Fitting an antibody to a fish galectin

A methionine, set on a strand between a glutamate and a phenylalanine, is the landmark of this site on a galectin from Cyprinodon variegatus. The binder is an antibody Fv. Every structure and every effect on binding described here comes from computation, not experiment.

The target: GGTRRLNLVCLKHFLSNVPFPPRFYVNLRHLHGIALHYNPRLCENTVVRNSLLDGQWGTEERGGAMPFQKGQPFTLTIICKECSFRILVNEMFAHCFTHRFFPLHNINILEIDGDIQLTSVSF

The starting binder: VH: QVQLVQSGAEVKKPGSSVKVSCKASGGTFSEFYISWVRQAPGQGLEWMGGILVIIDKANYAQKFQGRVTITADESTSTAYMELSSLRSEDTAVYYCARAAFNITVGKVFAIWGQGTMVTVSS VL: DIQMTQSPSTLSASVGDRVTITCRASQSIYNYLAWYQQKPGKAPKLLIYKASTLQSGVPSRFSGSGSGTEFTLTISSLQPDDFATYYCQQGLEYPLTFGGGTKVEIK

Here is the predicted structure of the unmutated complex.
Amino acid sequence: GGTRRLNLVCLKHFLSNVPFPPRFYVNLRHLHGIALHYNPRLCENTVVRNSLLDGQWGTEERGGAMPFQKGQPFTLTIICKECSFRILVNEMFAHCFTHRFFPLHNINILEIDGDIQLTSVSF
Amino acid sequence: QVQLVQSGAEVKKPGSSVKVSCKASGGTFSEFYISWVRQAPGQGLEWMGGILVIIDKANYAQKFQGRVTITADESTSTAYMELSSLRSEDTAVYYCARAAFNITVGKVFAIWGQGTMVTVSS
Amino acid sequence: DIQMTQSPSTLSASVGDRVTITCRASQSIYNYLAWYQQKPGKAPKLLIYKASTLQSGVPSRFSGSGSGTEFTLTISSLQPDDFATYYCQQGLEYPLTFGGGTKVEIK
């Protein structure tokens, strides 16, 4: 084994012209649920992190920085480490999410949606 | 506590290359950003580039693009900077510096190596 | 590239003086500014990050202020240990860039 990581690169411009504060999410999931739901909510000035396992949302984690700004380009990198996901925004460590789902190799589906303009995604 | 220890001073001829090492102890090396900053005698600080070890991604100042290569070896907790096609103007002290680039603190360098003098002369 | 301009380049002062060093960025860097102190033959030492936050272990006579493009490092009462060269550095985007430095000398 080695460290598995998932890189997510978003280049330039949120949908800054929308009449409402943007929100988006990134899900790292397995077949039957979501191992990490990473959900910046600009209107709440918070990044919500959670899991959906066996049809149940877990406890929301809301602490830490809010590194996303309307209309500002960003990069987002999510790295799957042995005990946690490590989340970087603009190449700066922002959040850590302790694993709730195992085995880690079954986390193999990426979903992205919301008020963002993606320019690249890499693995 | 994190420490950075660099390789010793070097004297080089114009046109050759130099490779300076920076060994980290303490902390988790894979989480470091290791930068290289040089200072010519009597001059200011000049950022050359750096590497975000966890994703093996190097960034370079445009002035050095094509002449500098920055790498990291996780098994030995060591970063390297190789500068090729040396000129007399490359005579400087070369520092490595470490940051845990982090939203709360920013892209700053709290921990520095002792410096490596590289002298380029015929 | 974001250019960082420091002034003055050299400053002569006496122990007890209030010393002010300025740093200007060629475009807004918000509060992504750091200040370093360097003594001859030594590596730089981080004093202030995020424009105004003191690094642990730095004496309270040092303070930083500013945002956007204009920043100031102040030493409220200069001590003998403070004769050194000071550099600002922007941490917003690559390439990371330093100011030209301000040498604080004994009068």
């Amino acid at each position: 084994g080695g460290t598995r990581r998932l890189n997510l690169v978003c280049l330039k411009h949120f949908l800054s012209n929308v009449p409402f504060p943007p929100r988006f999410y990134v899900n790292l999931r397995h077949l039957h649920g979501i191992a990490l739901h990473y959900n910046p909510r600009l209107c709440e000035n918070t990044v919500v992190r959670n899991s959906l396992l066996d049809g149940q949302w877990g406890t929301e984690e809301r602490g830490g920085a809010m590194p996303f700004q309307k209309g500002q380009p960003f990069t987002l990198t999510i790295i799957c480490k042995e005990c946690s996901f490590r989340i970087l925004v603009n190449e700066m460590f922002a959040h850590c999410f302790t694993h709730r789902f195992f085995p880690l190799h079954n986390i193999n589906i990426l979903e992205i949606d919301g008020d963002i303009q993606l320019t690249s995604v890499s693995f | 506590q994190v420490q950075l220890v660099q390789s010793g001073a070097e004297v080089k001829k114009p046109g050759s290359s130099v490779k300076v090492s920076c060994k980290a102890s303490g902390g988790t090396f894979s989480e470091f950003y290791i930068s290289w900053v040089r200072q010519a005698p009597g001059q200011g600080l000049e950022w050359m580039g750096g590497i975000l070890v966890i994703i093996d991604k190097a960034n370079y100042a445009q002035k050095f693009q094509g002449r500098v290569t920055i790498t990291a070896d996780e098994s030995t907790s060591t970063a390297y900077m190789e500068l090729s096609s040396l000129r007399s103007e490359d005579t400087a002290v070369y520092y490595c510096a470490r940051a845990a680039f982090n939203i709360t603190v920013g892209k700053v360098f709290a921990i520095w190596g002792q410096g490596t003098m590289v002298t380029v002369s015929s | 590239d974001i250019q960082m301009t420091q002034s003055p380049s050299t400053l002569s002062a006496s122990v007890g003086d209030r010393v002010t060093i300025t740093c200007r960025a060629s475009q807004s860097i918000y509060n992504y500014l750091a200040w370093y102190q360097q003594k001859p033959g030594k590596a730089p030492k981080l004093l202030i990050y995020k424009a105004s936050t003191l690094q642990s272990g730095v004496p309270s006579r040092f303070s930083g202020s500013g945002s956007g493009t204009e920043f100031t490092l102040t030493i409220s009462s200069l001590q003998p240990d403070d004769f050194a060269t000071y550099y600002c550095q922007q941490g917003l985007e690559y390439p990371l860039t330093f100011g030209g430095g301000t040498k604080v000398e004994i009068k």

H: and L: mark the binder's heavy and light chains, and unprefixed residues, such as that methionine, M92, are the target's. Numbering is sequential along each chain rather than by an antibody scheme. Each trial modifies the parent, the best design so far, and is compared with it.

Q: In CDR-H3, H:I103 packs against A65, P67, M92 and A94, and its backbone hydrogen-bonds to that of F93. In CDR-L1, L:Y30 grazes Q72. Does swapping I to P at position H:103, with Y to R at L:30, improve complementarity?

A: No, predicted binding worsens, and the variant cannot be placed reliably. Proline has no backbone NH and restricts the chain, which may disturb the pairing with F93, though the arginine could also contribute.

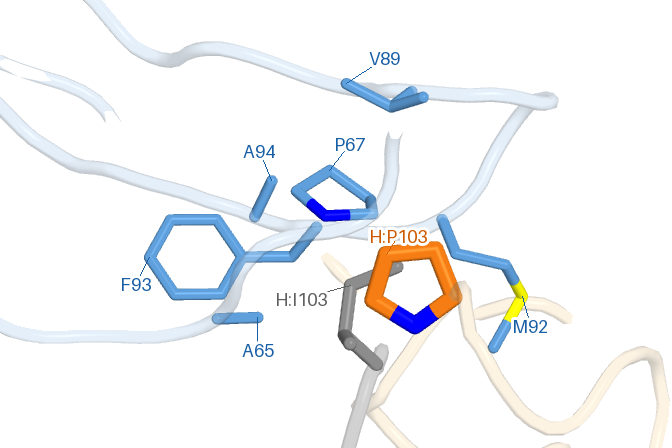
I to P at H:103 near P67, M92 and F93, with the old side chain gray, the new one orange and the target's residues blue. Dashes in these pictures mark polar contacts in a single prediction; the text counts only contacts that most of the models share.

Q: H:S30 in CDR-H1 has no stable contact, while H:L52 in CDR-H2 rests against L88 and E91. What would you expect from S to Y at position H:30 plus L to F at H:52?

A: Much weaker predicted binding, with no trustworthy pose. Both swaps add aromatic bulk, perhaps more than fits.

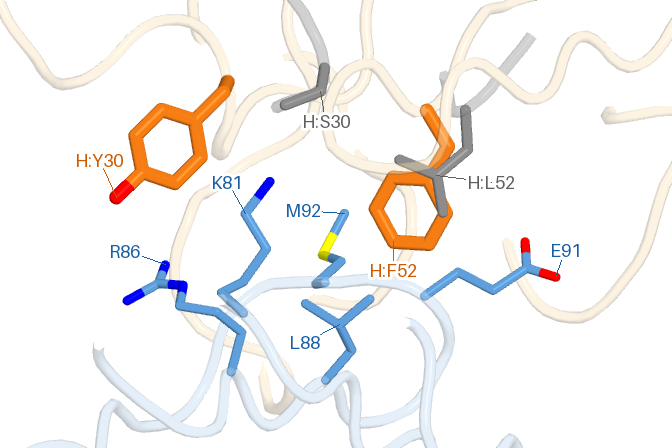
L to F at H:52 and S to Y at H:30, with R86, L88 and E91.

Q: In CDR-H3, H:N102 brushes M92 and F93, and H:G106 brushes M92. Is a variant with N to K at position H:102 and G to S at H:106 worth pursuing?

A: No, it is predicted to bind worse, and its placement is uncertain. Charge beside hydrophobic residues may be unwelcome, or the loop may need glycine's flexibility.

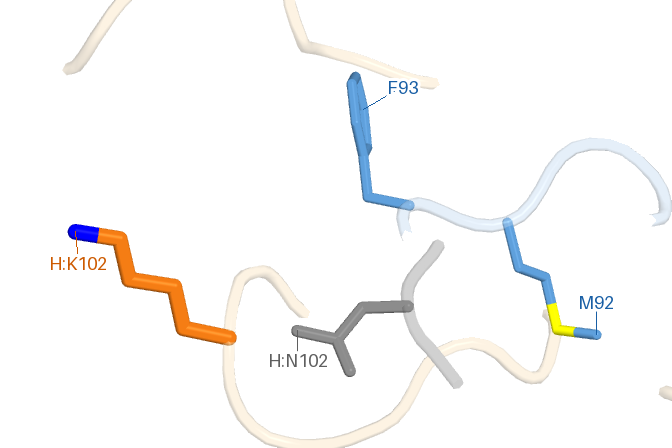
N to K at H:102 near M92 and F93, with the variant laid onto the parent's pose.

Q: H:I54 and H:I55 in CDR-H2 both lean on I79. Does I to M at position H:54, with I to V at H:55, improve binding?

A: No, computed binding is worse, and no dependable pose emerges. Both replacements are hydrophobic, so shape probably matters: methionine is floppier and valine shorter.

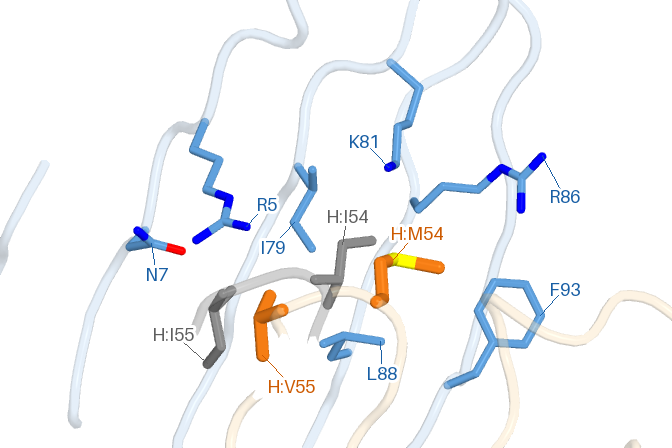
I to M at H:54 and I to V at H:55, near I79, K81 and L88.

Q: H:L52 covers L88 and E91, H:I54 meets I79, and H:K107 in CDR-H3 lies against M92. Does L to R at position H:52, with I to D at H:54 and K to F at H:107, improve the fit?

A: No, predicted binding falls sharply and the pose is in doubt. Putting charges against L88 and I79 is a plausible cost, but the swaps cannot be separated.

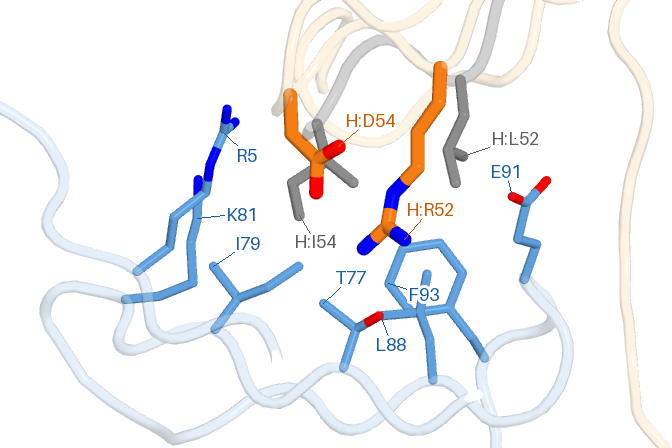
L to R at H:52 and I to D at H:54 near I79, L88 and E91, with the variant laid onto the parent's pose.

Q: In CDR-H1, H:T28 has no lasting contact, and H:E31 forms a salt bridge with R86 while resting on F93. H:F101 in CDR-H3 packs against M92. What might T to N at position H:28, E to D at H:31 and F to P at H:101 do to binding?

A: They are predicted to strengthen it, and all three enter the parent. H:D31 keeps both contacts, H:N28 grazes R86, and H:P101 has no steady partner. H:I54 gains K81, while H:I55 loosens from I79 and H:I103 from A94. A shorter acid and a stiffer loop may reduce the cost of ordering on binding.

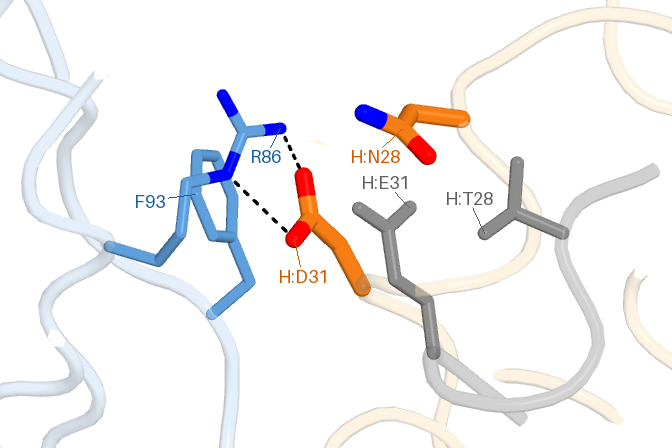
E to D at H:31 and T to N at H:28, with R86 and F93.

Q: H:V105 in CDR-H3 skims P67 and Q69. L:N31 in CDR-L1 hydrogen-bonds to Q69, as L:Y94 in CDR-L3 does to E91. Are V to M at position H:105, N to L at L:31 and Y to N at L:94 worth pursuing?

A: Not for binding, which is computed to be about unchanged, so the parent stays. Both hydrogen bonds go: L:N94 only brushes E91, and the other new residues have no stable contact. H:I54 loses K81 and R86, and H:A99 loses M92, but H:I103 regains A94 and its backbone bond to F93, which may compensate.

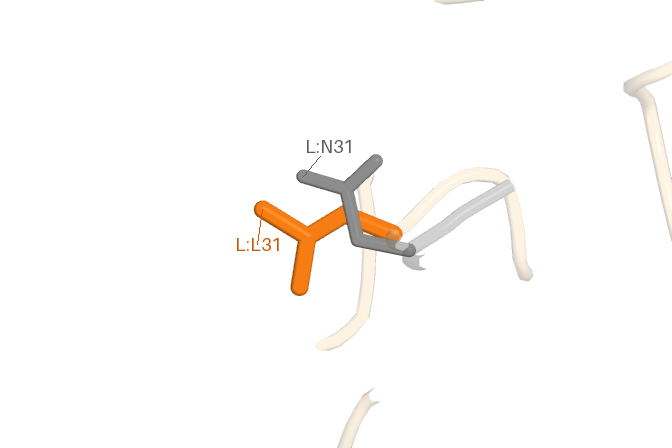
N to L at L:31, with the parent laid onto the new pose and no target residue close enough to draw.

Q: H:D31 engages R86 and F93, L:Y30 now rests on Q72, and L:Y94 bonds to E91. Does D to E at position H:31, with Y to R at L:30 and Y to K at L:94, improve binding?

A: No, the prediction is far worse, without a credible pose. Lysine might seem a natural partner for E91, but replacing both tyrosines with flexible cations may sacrifice useful packing. The reversal at H:31 could contribute too.

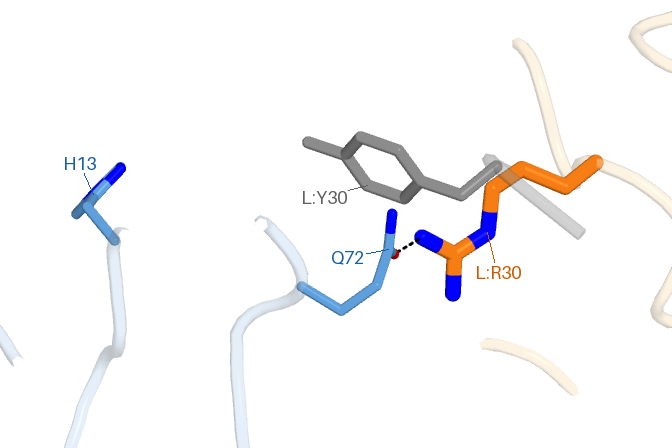
Y to R at L:30, with H13 and Q72.

Q: H:K107 now just reaches N90 and E91, and L:N31 bonds to Q69. Does K to R at position H:107, with N to S at L:31, improve complementarity?

A: Yes, predicted binding improves, and both swaps are carried forward. H:R107 touches the same residues just as lightly, L:S31 gives up Q69, H:I54 loses K81, and L:Y30 leaves Q72. These contacts do not explain the gain.

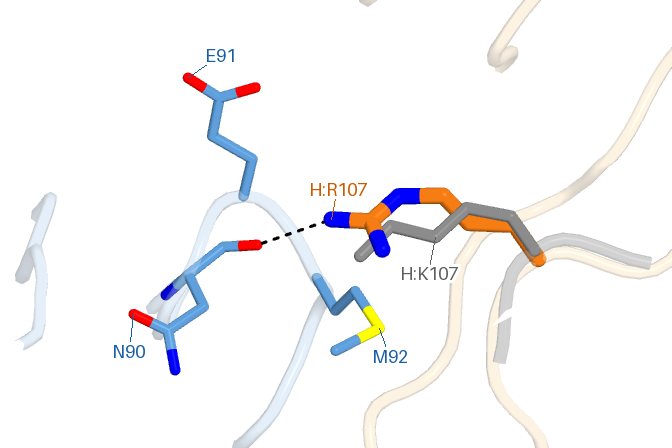
K to R at H:107 near N90, E91 and M92, with the previous parent laid onto the new pose.

Q: H:I54 packs against I79, H:I55 grazes R5 and I79, and H:I103 sits on M92. What would you expect from I to F at positions H:54 and H:103, plus I to V at H:55?

A: A large predicted loss, with no reliable placement. Rigid rings may fit these surfaces less well than isoleucine, and valine offers less reach.

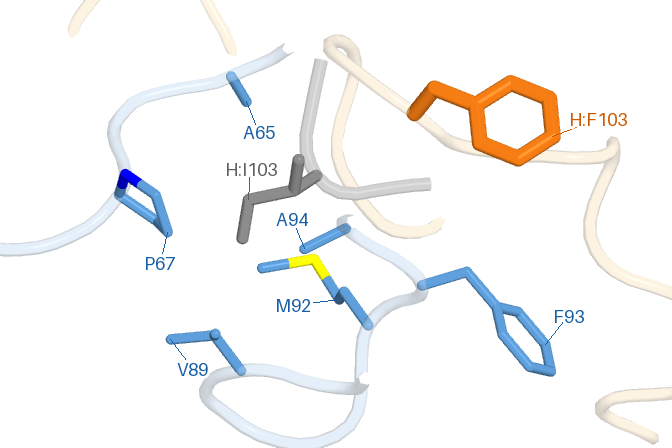
I to F at H:103 near P67, M92 and F93, with the variant laid onto the parent's pose.

Q: H:I103 sits on M92, H:G106 skims it, and H:R107 brushes N90 and E91. Is I to L at position H:103, with G to P at H:106 and R to K at H:107, worth pursuing?

A: No, it is predicted to bind far worse. Yet H:L103 packs against A65, P67, M92, F93 and A94, and H:K107 bonds to the N90 backbone and forms a salt bridge with E91. H:P106 has no steady contact. The added contacts do not account for the loss; proline may strain the loop.

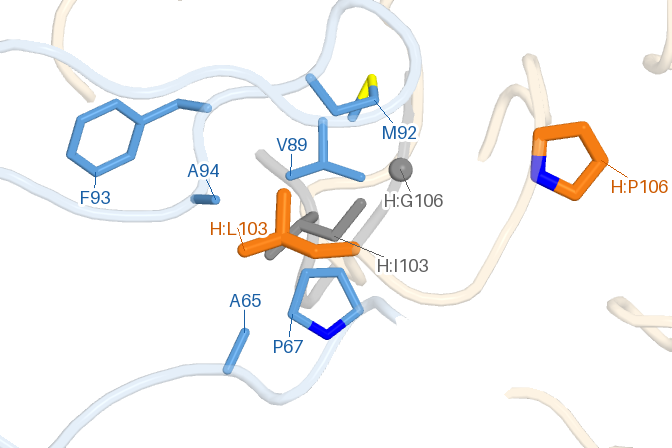
I to L at H:103 and G to P at H:106, with A65, P67, M92, F93 and A94.

Q: H:P101 lightly touches M92 and F93, H:G106 skims M92, and L:Y94 bonds to E91. Does P to N at position H:101, with G to T at H:106 and Y to K at L:94, improve binding?

A: No, computed binding is much worse and the pose unresolved. Losing both proline and glycine could reshape CDR-H3, and the lysine is again a suspect.

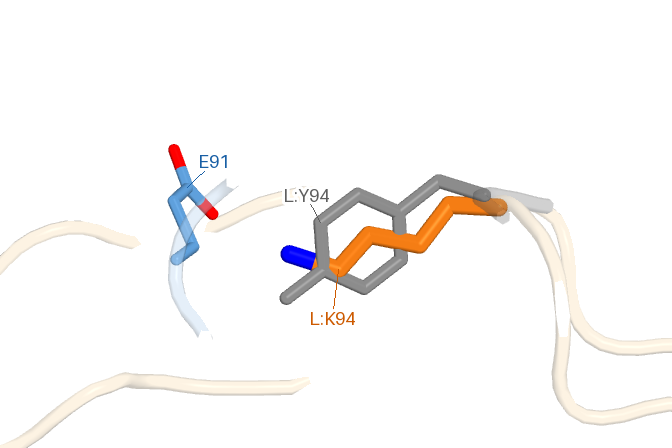
Y to K at L:94 beside E91, with the variant laid onto the parent's pose.

Q: H:L52 rests on E91, while H:N102 now has no stable partner. Does L to F at position H:52, with N to H at H:102, improve the fit?

A: No, predicted binding worsens. H:F52 still rests on E91 and H:H102 finds no partner, so the contacts offer little explanation. Bulk at H:52 remains a possible cause.

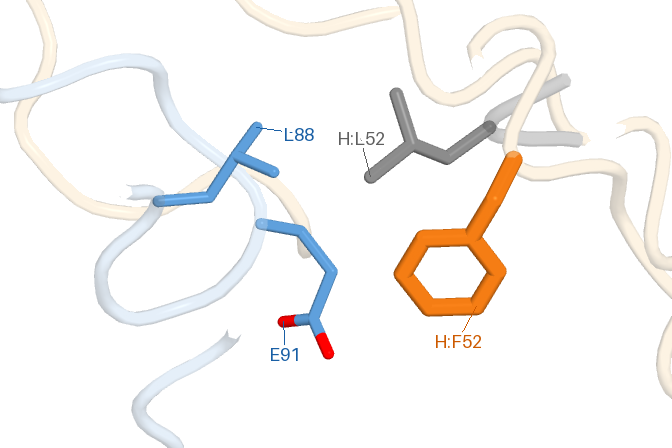
L to F at H:52, with L88 and E91.

Q: H:L52 rests on E91, H:R107 brushes N90 and E91, and L:Y30 has no lasting contact. What might L to P at position H:52, R to K at H:107 and Y to G at L:30 do to binding?

A: They are predicted to strengthen it, and all are kept. The pose shifts. H:P52 stays on E91, H:K107 bonds to the N90 backbone and packs against M92, and L:G30 remains free. H:Y33 gains M92, H:I54 gains L88, and the H:I55 backbone bonds to R5. Smaller side chains may let the binder settle differently, though no single swap can be credited.

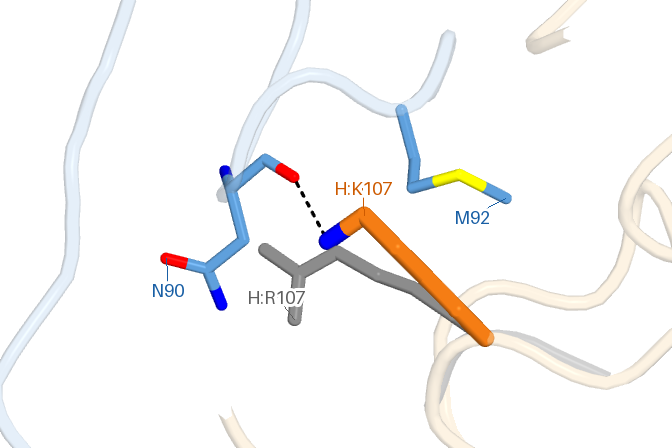
R to K at H:107 near N90 and M92, with the previous parent laid onto the new pose.

This is the best design overall, with a confidently modelled interface and far better predicted binding than the start: VH: QVQLVQSGAEVKKPGSSVKVSCKASGGNFSDFYISWVRQAPGQGLEWMGGIPVIIDKANYAQKFQGRVTITADESTSTAYMELSSLRSEDTAVYYCARAAPNITVGKVFAIWGQGTMVTVSS VL: DIQMTQSPSTLSASVGDRVTITCRASQSIGSYLAWYQQKPGKAPKLLIYKASTLQSGVPSRFSGSGSGTEFTLTISSLQPDDFATYYCQQGLEYPLTFGGGTKVEIK

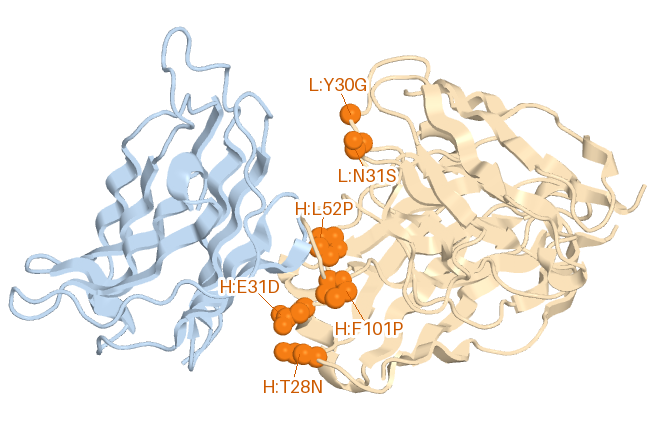
The final complex, with the target pale blue, the binder pale orange and side chains that differ from the start as orange spheres.

What does this target want? The predictions favor hydrophobic cover on two patches: H:I54 and H:I55 over the strands bearing T77, I79 and L88, and H:I103 against A65, P67, M92 and A94. H:Y33, H:A99 and H:K107 also surround M92. Polar partners complete the interface: an acid at H:31 for R86, H:N59 and L:Y94 for E91, H:K107 for the N90 backbone, and L:Y32 for Q69.

They also favor compact prolines at H:52 and H:101, and accept small residues at L:30 and L:31. They argue against large side chains at H:52, replacing the three isoleucines or H:G106, and putting cations at L:30 or L:94. Because every trial combines swaps, these preferences remain inferences.